# Fitting a minibinder to the strands and helix of NinB

A strand edge offers backbone groups that need precisely aligned hydrogen-bond partners, while a hydrophobic surface calls for side chains of matching shape. This site on the recombination protein NinB, from Betaproteobacteria, poses both problems at once, with charged residues around the rim. All structures and binding outcomes here are computed, and none is measured.

The target sequence, possibly one domain of the protein, is: MAQALRTFVLRDDSNAQAFWGFLKNNWRQMASAGKPLAVSVTEHRAQRSTQANKKYWATLNDIAENAWLDGRQYSSAAWHAYFAARFIGCEDLPGGGTTAISTTTLNVEEFNAYLERIMHFAATELGVELV

The starting 76-residue binder is: SDAFFRSLSRSQQAAYRILMRIRGELEEQLREVAEEARAEGLPFSASFNLNSRFSRDDIDDWGFVVTVENGPAPPQ

Here is the predicted structure of the unmutated complex.
């Protein structure tokens, strides 16, 4: 396996323009110089931080263990559904009713903002200090 | 795939459109360069390994990795 000359991560127009500029400006010259280019394209998934997911569920578990709402406690799963409905939204179900929109609809930035909203809500509305 | 697109948030839909345009442009542009190289008798190669399906969980984390290496030496 040869060492890569360049690696591009294409996620928006600016990254794509950088690659296309490199390719257009170099491919013929490199081939003519006996150093032809070989280009491989694979899918890239920037990993949503395992730490962010761990912090999210740890936050929900802390809320479940420490927060009281209307004289009772709720499971972390219940808080998950509650916060998703409150801060993300709901979608309609076949035959009526609604369900919370999945946190899987959030990008990395939206997920982090969502977690921050939960932490703020817990501190201000539930009296639960989170780290 | 139309159901998938409709399940996305508005910002995710914008990101999805950009990614699909980039994918199409990659395929078209790389094919065009390969055809130009062949017509000029110059070595150039491109390959796609796009076997995974995009998911809602990581749509704004989606992208393409484009690796550029030296290709095979020309025939003697």
């Amino acid at each position: 396996m040869a060492q890569a000359l360049r690696t591009f991560v294409l996620r928006d127009d600016s990254n794509a323009q950088a690659f296309w500029g490199f390719l257009k400006n170099n491919w013929r010259q490199m081939a003519s110089a006996g150093k032809p280019l070989a280009v491989s394209v694979t899918e890239h998934r920037a990993q949503r931080s395992t730490q962010a997911n761990k912090k999210y569920w740890a936050t929900l578990n802390d809320i479940a263990e420490n927060a009281w709402l209307d004289g009772r406690q709720y499971s972390s799963a219940a808080w998950h559904a509650y916060f998703a409905a409150r801060f993300i939204g709901c979608e309609d179900l076949p035959g009526g009713g609604t369900t919370a929109i999945s946190t899987t609809t959030l990008n990395v930035e939206e997920f982090n903002a969502y977690l921050e909203r939960i932490m703020h809500f817990a501190a201000t509305e539930l009296g639960v200090e989170l780290v | 795939s139309d159901a998938f697109f409709r399940s996305l948030s508005r910002s995710q839909q914008a990101a999805y459109r950009i990614l699909m345009r980039i994918r199409g442009e990659l395929e078209e542009q790389l094919r065009e360069v390969a055809e130009e190289a062949r017509a000029e008798g110059l070595p150039f190669s491109a390959s796609f390994n796009l076997n995974s399906r995009f998911s809602r969980d990581d749509i704004d984390d989606w992208g393409f990795v484009v690796t550029v290496e030296n290709g095979p030496a020309p025939p003697q």

The binder's second helix lies across target Phe19, Trp20, Leu23 and Trp27, and its two strands pair with the target's backbone. Each trial alters the best design so far, called the parent.

## E25Q/D61N

What happens when two binder acids become amides? E25Q/D61N is predicted to bind more tightly and becomes the parent. Helix position 25 only grazes the target in either form. In the loop, Asn61 keeps the backbone hydrogen bond to target Ala46 but gives up a salt bridge to Arg11 and packing against Ala46 and Val108. Binder Trp62 gains contact with target His44. These contacts do not readily explain the improvement, and neither change can take sole credit.

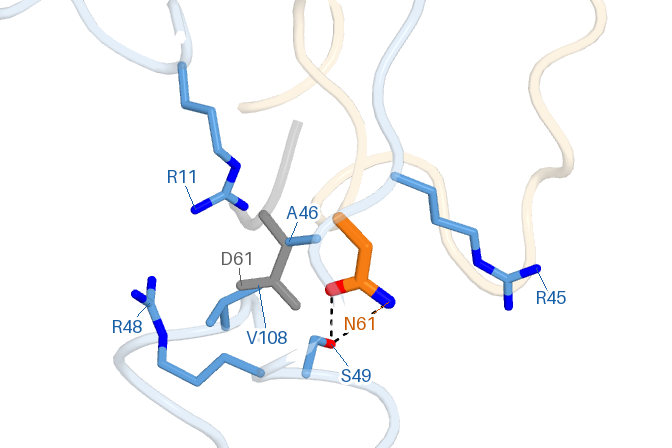
D61N, with the old side chain gray, the new one orange, and target residues including Arg11, Ala46 and Val108 blue. In every panel, a dashed line is a polar contact in that particular model; the discussion ignores those that don't recur across predictions.

## D60S/W62Y

Can two smaller side chains do the same work? D60S/W62Y ranks about level with the parent, which stays. Loop residue Ser60 retains the backbone hydrogen bond to target Arg11 but loses Asn107. On the second strand, Trp62 lies against target Glu43, His44 and Arg45, whereas tyrosine engages only Glu43, adding a hydrogen bond that may offset the lost surface.

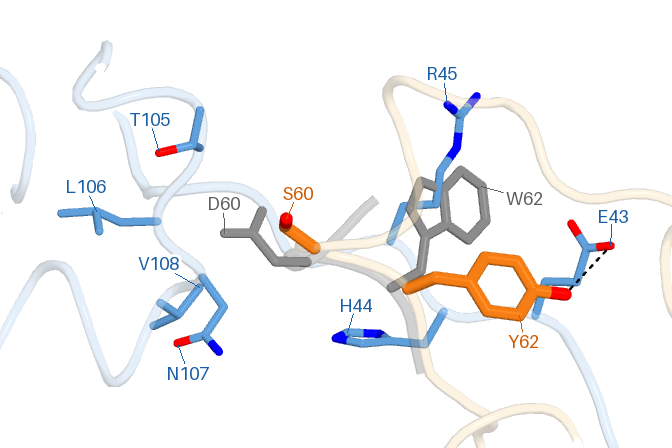
W62Y and D60S near target Glu43, His44, Arg45 and Asn107.

## L26K/F48Y

How does the interface respond to more polar side chains? L26K/F48Y is a poorer predicted binder. The helix's Leu26 sits among target Leu10, Phe19, Trp20 and Val41; lysine reaches Ala16 but loses Trp20 and Val41. On the binder's first strand, Tyr48 only brushes target Val41, where phenylalanine rests against it. Putting a charge in nonpolar surroundings is a likely cost, though either change could contribute.

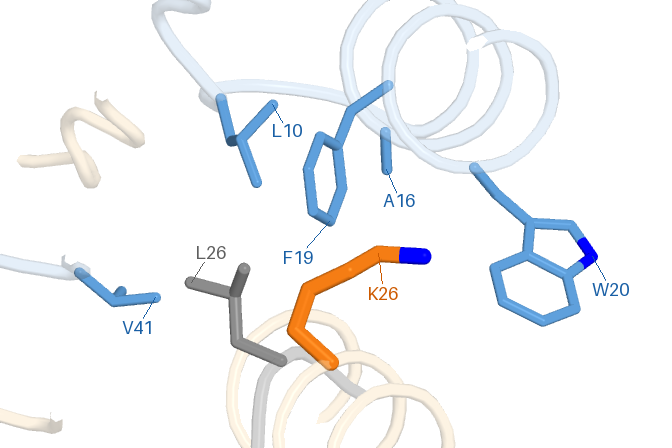
L26K among target Leu10, Ala16, Phe19, Trp20 and Val41.

## I22L/V33I

Does reshaping two hydrophobic helix residues matter? With I22L/V33I, predicted binding is essentially unchanged, and the parent stays. Leu22 remains against target Arg11 and Asp12 but loses Leu10, while Ile33 meets target Leu23 and Trp27 just as valine does. Nearby contacts come and go, suggesting that this face can absorb modest differences in shape.

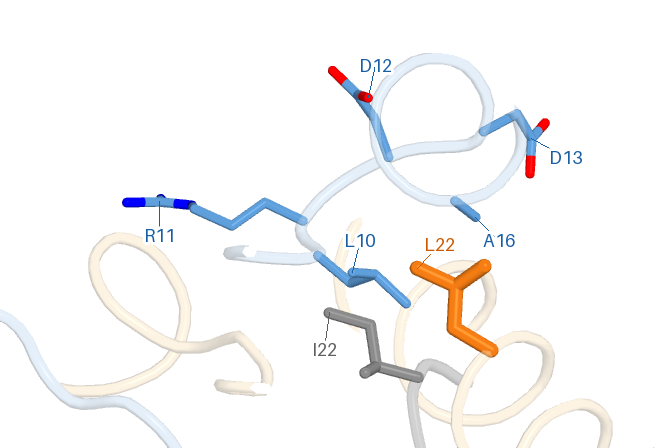
I22L beside target Leu10, Arg11 and Asp12.

## I22M/F64I

What about a flexible side chain in the helix and a branched one in the second strand? I22M/F64I ranks lower. Met22 keeps the same target neighbours. Ile64 preserves its backbone bond to target Leu10, but its packing shifts from Val41 and Glu43 to Leu10. Binder loop residues Ser52, Asp60 and Asn61 also lose backbone hydrogen bonds to the target. The Phe64 ring may help seat that loop, although it is not tested alone.

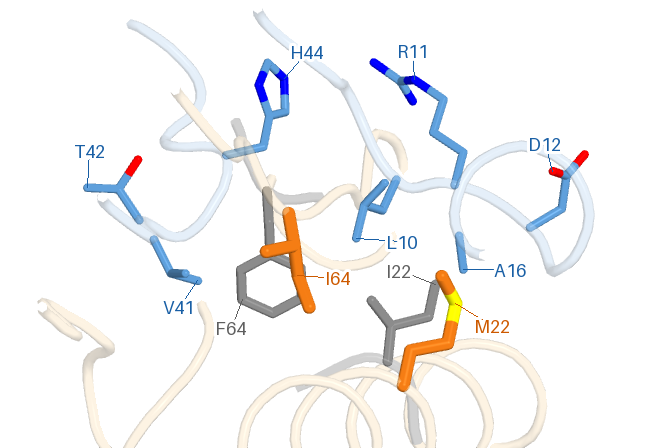
F64I and I22M near target Leu10, Arg11 and Val41, with the old binder laid onto the new pose.

## E40M/N70V

Can nonpolar contacts stand in for polar ones at the rim? E40M/N70V makes no clear difference to the ranking and is not kept. At the helix's end, Met40 still touches target Arg28 without glutamate's salt bridge. On the second strand, Val70 stays against target Leu5 and trades a hydrogen bond to the Lys35 backbone for packing. Neither polar interaction appears essential.

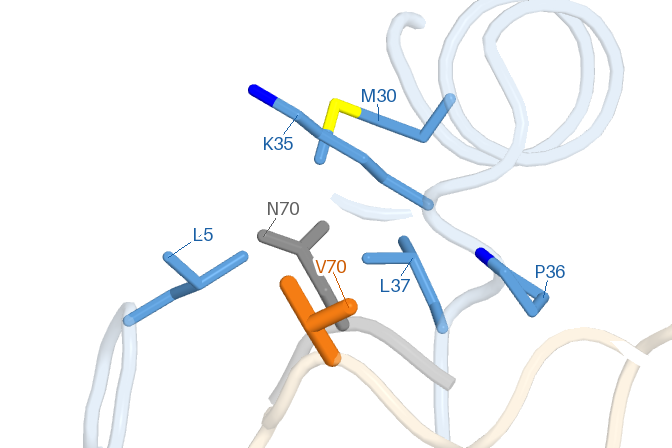
N70V near target Leu5, Lys35 and Pro36.

## V33W/S45V

What does extra bulk do on the helix and first strand? V33W/S45V is predicted to bind more weakly. Trp33 adds target Trp20 and Lys24 to the existing Leu23 and Trp27 contacts, and Val45 keeps its strand pairing while touching target Ala38. Among the losses elsewhere, binder Glu36 leaves target Trp27. Since isoleucine is tolerated at position 33, tryptophan may be large enough to disturb its neighbours.

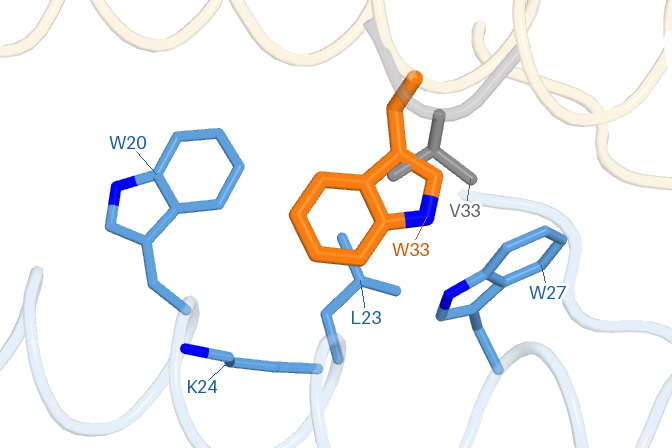
V33W against target Trp20, Leu23, Lys24 and Trp27.

## F44L/L50F

Can a phenylalanine and a leucine in the binder's loops trade places? F44L/L50F ranks below the parent. Phe44 spans target Leu23, Leu37 and Val39, linking helix and strand, but leucine reaches only Leu37. Phe50 keeps target Val41 and Glu43 while losing Thr42. Binder Val33 also parts from target Leu23, so a less well filled hydrophobic patch is a plausible cause.

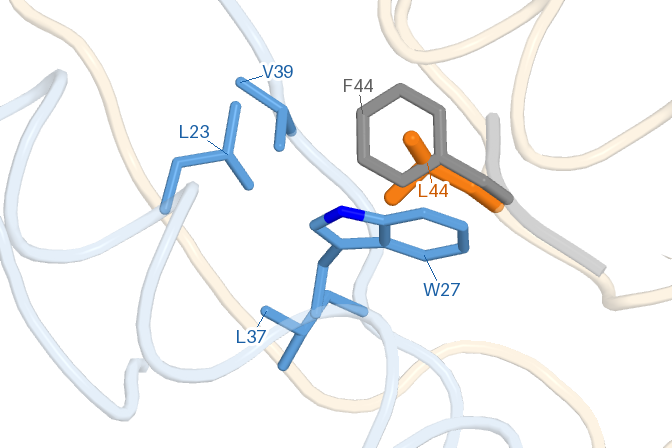
F44L among target Leu23, Trp27, Leu37 and Val39.

## L50S/D58E

What if one loop side chain shrinks and another lengthens? L50S/D58E gives a poorer predicted binder. Leu50 lies along target Val41, Thr42 and Glu43, whereas serine scarcely reaches Glu43. Glu58 preserves the salt bridge to target Arg45 but loses aspartate's close packing. Both replacements of Leu50 cover less of the target strand, which may matter, though each comes with a second change.

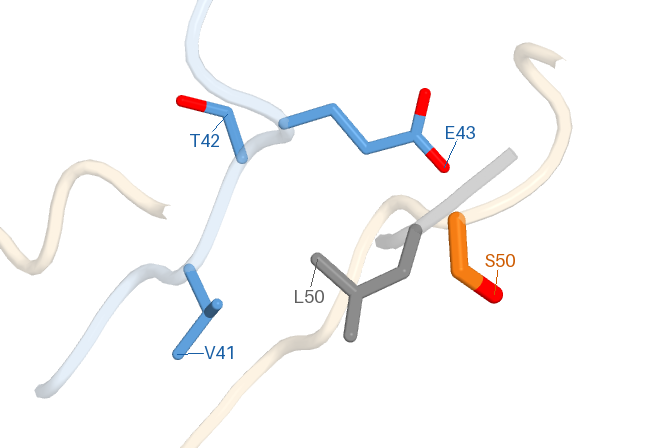
L50S beside target Val41, Thr42 and Glu43.

## N61Q/V65K

How do longer polar side chains fare in and around the second strand? N61Q/V65K is a better predicted binder and becomes the parent, carrying E25Q along. Gln61 keeps the backbone bond to target Ala46 and adds contact with Arg45. Lys65 retains valine's backbone bond to target Thr42 and contact with His44, and also reaches Thr7 on another strand. Longer reach over this polar surface may help at either position.

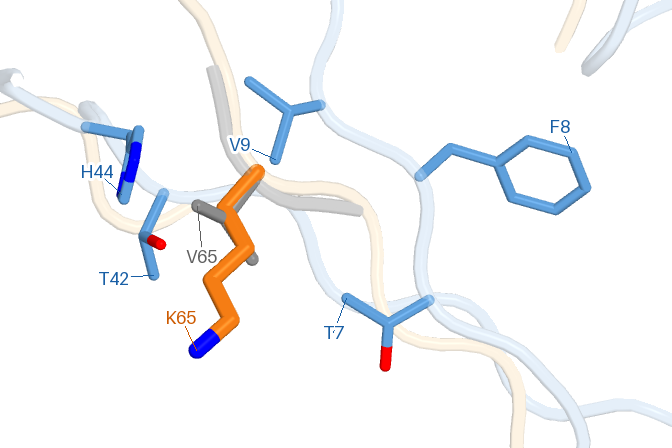
V65K near target Thr7, Thr42 and His44.

## D60L/E69T

Does removing more negative charge have an effect? D60L/E69T ranks about the same, so the parent stands. Leu60 keeps the backbone bond to target Arg11 and adds contact with Thr105, Leu106 and Asn107. On the second strand, Thr69 reproduces glutamate's contacts with target Ala4 and Ala38. Binder Phe54 and Phe64 lose target Glu43, perhaps cancelling the gains.

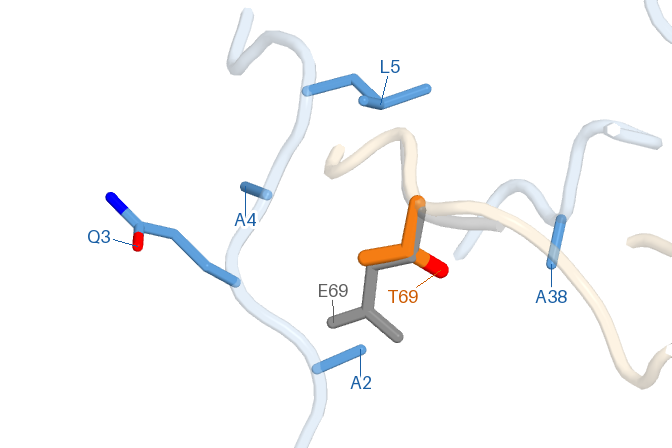
E69T near target Ala4 and Ala38, with the old binder superimposed on the new pose.

## P43A/Q61N

What follows from replacing a loop proline and restoring Asn61? P43A/Q61N is predicted to bind about as tightly as the parent and is set aside. Ala43 touches target Pro36 but loses Ala31. Asn61 holds its backbone bond while exchanging packing against target Arg45 for Ala46 and Asn107. This hints that Lys65 matters more than Gln61 in the earlier gain, although P43A clouds the comparison.

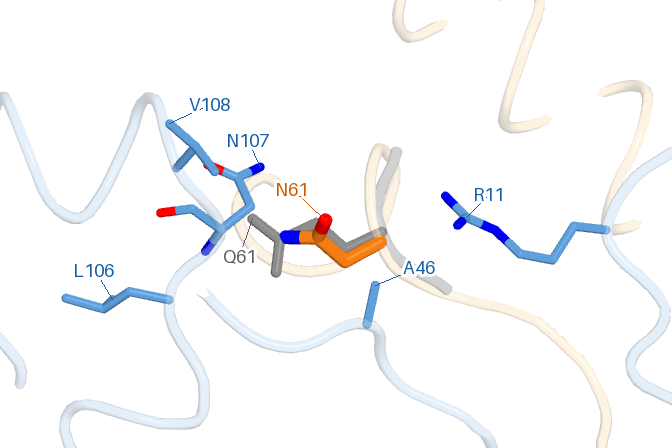
Q61N near target Ala46 and Asn107, with the old binder laid onto the new pose.

## Q29R/N51S

Do a new helix charge and a loop hydroxyl alter the picture? Q29R/N51S leaves the ranking much the same and is not adopted. Arg29 lies against target Trp20, as glutamine does. Ser51 keeps the backbone hydrogen bond to target Glu43 and adds one through its side chain. That bond may bring little because water competes for the same groups.

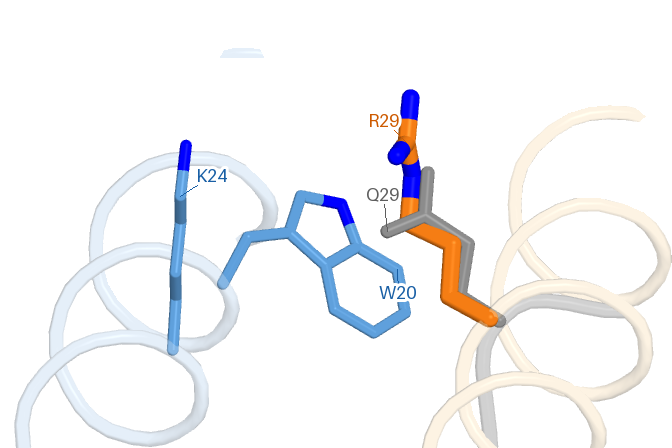
Q29R beside target Trp20 and Lys24.

## Q29R/D60L

How do these two familiar changes behave together? Q29R/D60L is neither a better nor a poorer predicted binder, and the parent remains. Arg29 again preserves contact with target Trp20. Leu60 keeps the backbone bond to target Arg11, but its earlier packing against Thr105 through Asn107 does not recur, suggesting that those contacts are not dependable.

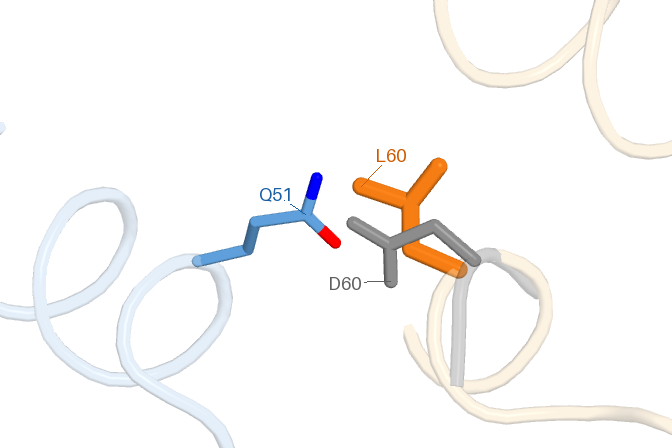
D60L and target Gln51, with the old binder overlaid on the new pose.

## Q29R/D57E

And if Arg29 comes with a longer loop acid? Q29R/D57E ranks alongside the parent without replacing it. The contact with target Trp20 persists, and neither aspartate nor glutamate at binder position 57 touches the target consistently. In none of its pairings does Arg29 show an advantage over glutamine.

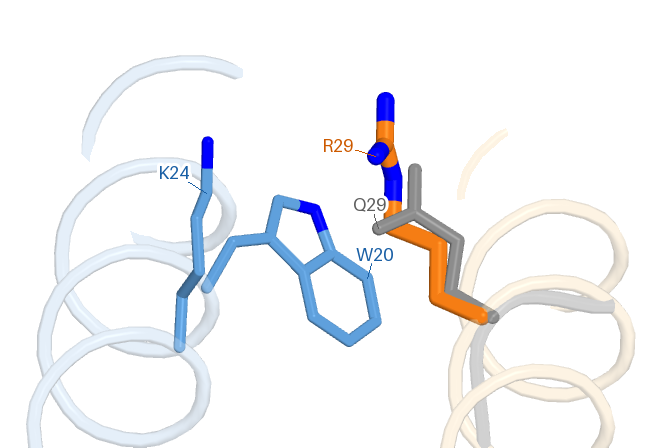
Q29R with target Trp20 and Lys24.

## S45F/W62R

What do a new ring and a new charge bring to the strands? Predicted binding holds steady with S45F/W62R, which is not kept. Phe45 maintains the backbone pairing and adds contact with target Pro36 and Ala38. Arg62 forms a salt bridge with target Glu43, but loses His44 and sits near the like charge of Arg45. Attraction and repulsion may roughly balance.

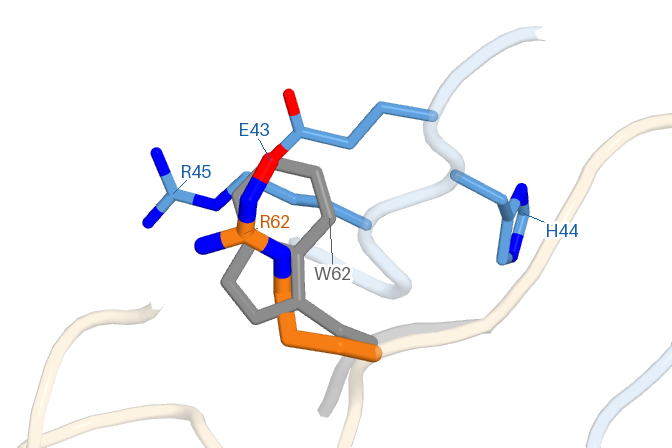
W62R near target Glu43, His44 and Arg45, with the old binder laid onto the new pose.

## Q25A/S47A

What happens when two polar side chains are trimmed to alanine? Q25A/S47A is a comparable predicted binder, and the parent stays. Ala25 loses glutamine's glancing contacts with target Ala16 and Trp20. On the first strand, Ala47 retains serine's hydrogen bonds to target Val39 and Val41. Those bonds run between backbones, which probably explains why the hydroxyl can go.

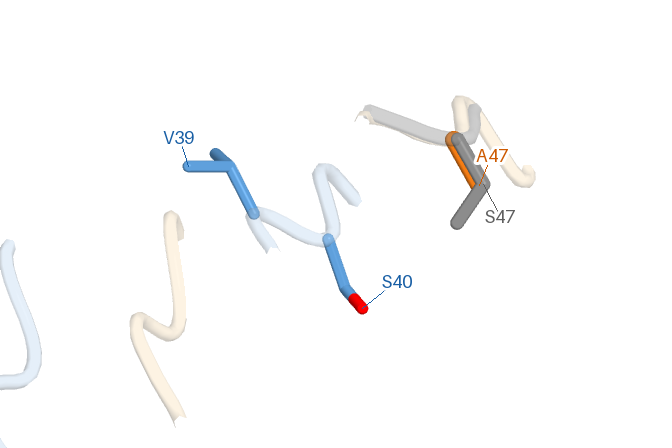
S47A beside target Val39 and Ser40.

## L30F/V66F

How does the hydrophobic centre take two more rings? L30F/V66F is predicted to bind far more weakly. On the helix, Phe30 loses target Phe19 and gains Leu23 and Val41. From the second strand, Phe66 spreads beyond target Leu10 and Phe19 to Phe8, Trp20, Val39 and Val41. Meanwhile, binder Ile22 and Leu26 both lose target Leu10, and Leu26 also loses Phe19. Together, the rings appear to crowd out side chains that already fit.

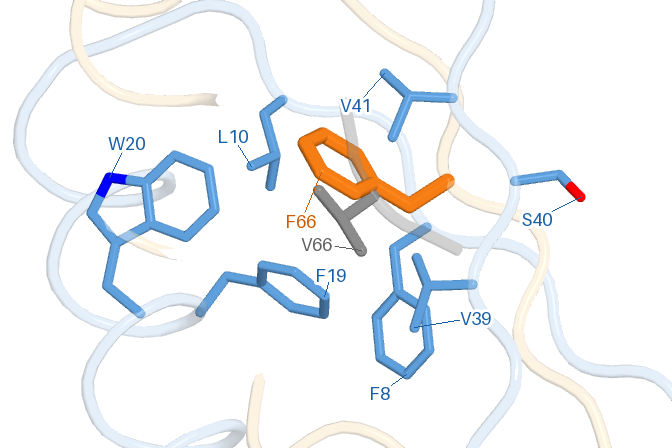
V66F among target Phe8, Leu10, Phe19, Trp20, Val39 and Val41.

## What this target wants from a binder

The best design overall comes from the N61Q/V65K trial. It differs from the start by E25Q/D61Q/V65K, ranks higher, and has a confidently predicted interface.

Its sequence is: SDAFFRSLSRSQQAAYRILMRIRGQLEEQLREVAEEARAEGLPFSASFNLNSRFSRDDIDQWGFKVTVENGPAPPQ

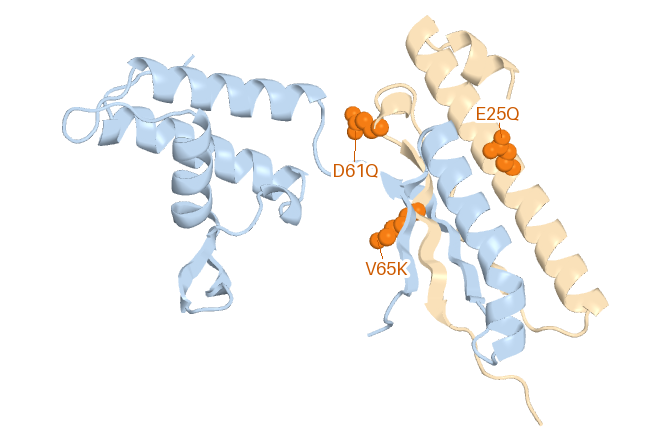
The final complex, with the target pale blue, the binder pale orange, and side chains that differ from the start as orange spheres.

The predictions favor a hydrophobic centre built from moderately sized side chains. Binder Ile22, Leu26, Leu30, Val33 and Val66 cover the surface formed by target Leu10, Phe19, Trp20, Leu23 and Trp27. Around them, the rings of binder Phe44 and Phe64 and the aliphatic Leu50 appear worth keeping, though these lessons rest on paired changes.

Backbone pairing through binder positions 45, 47 and 63 to 69 supplies the framework, with some side-chain freedom at 45, 47 and 69. At the polar edge, the favored combination has a neutral residue at 25, an amide at 61 and lysine at 65. The predictions argue against a charge at 26, smaller side chains at 44, 50 or 64, and large rings at 30, 33 or 66, where new contacts can come at the expense of their neighbours' fit.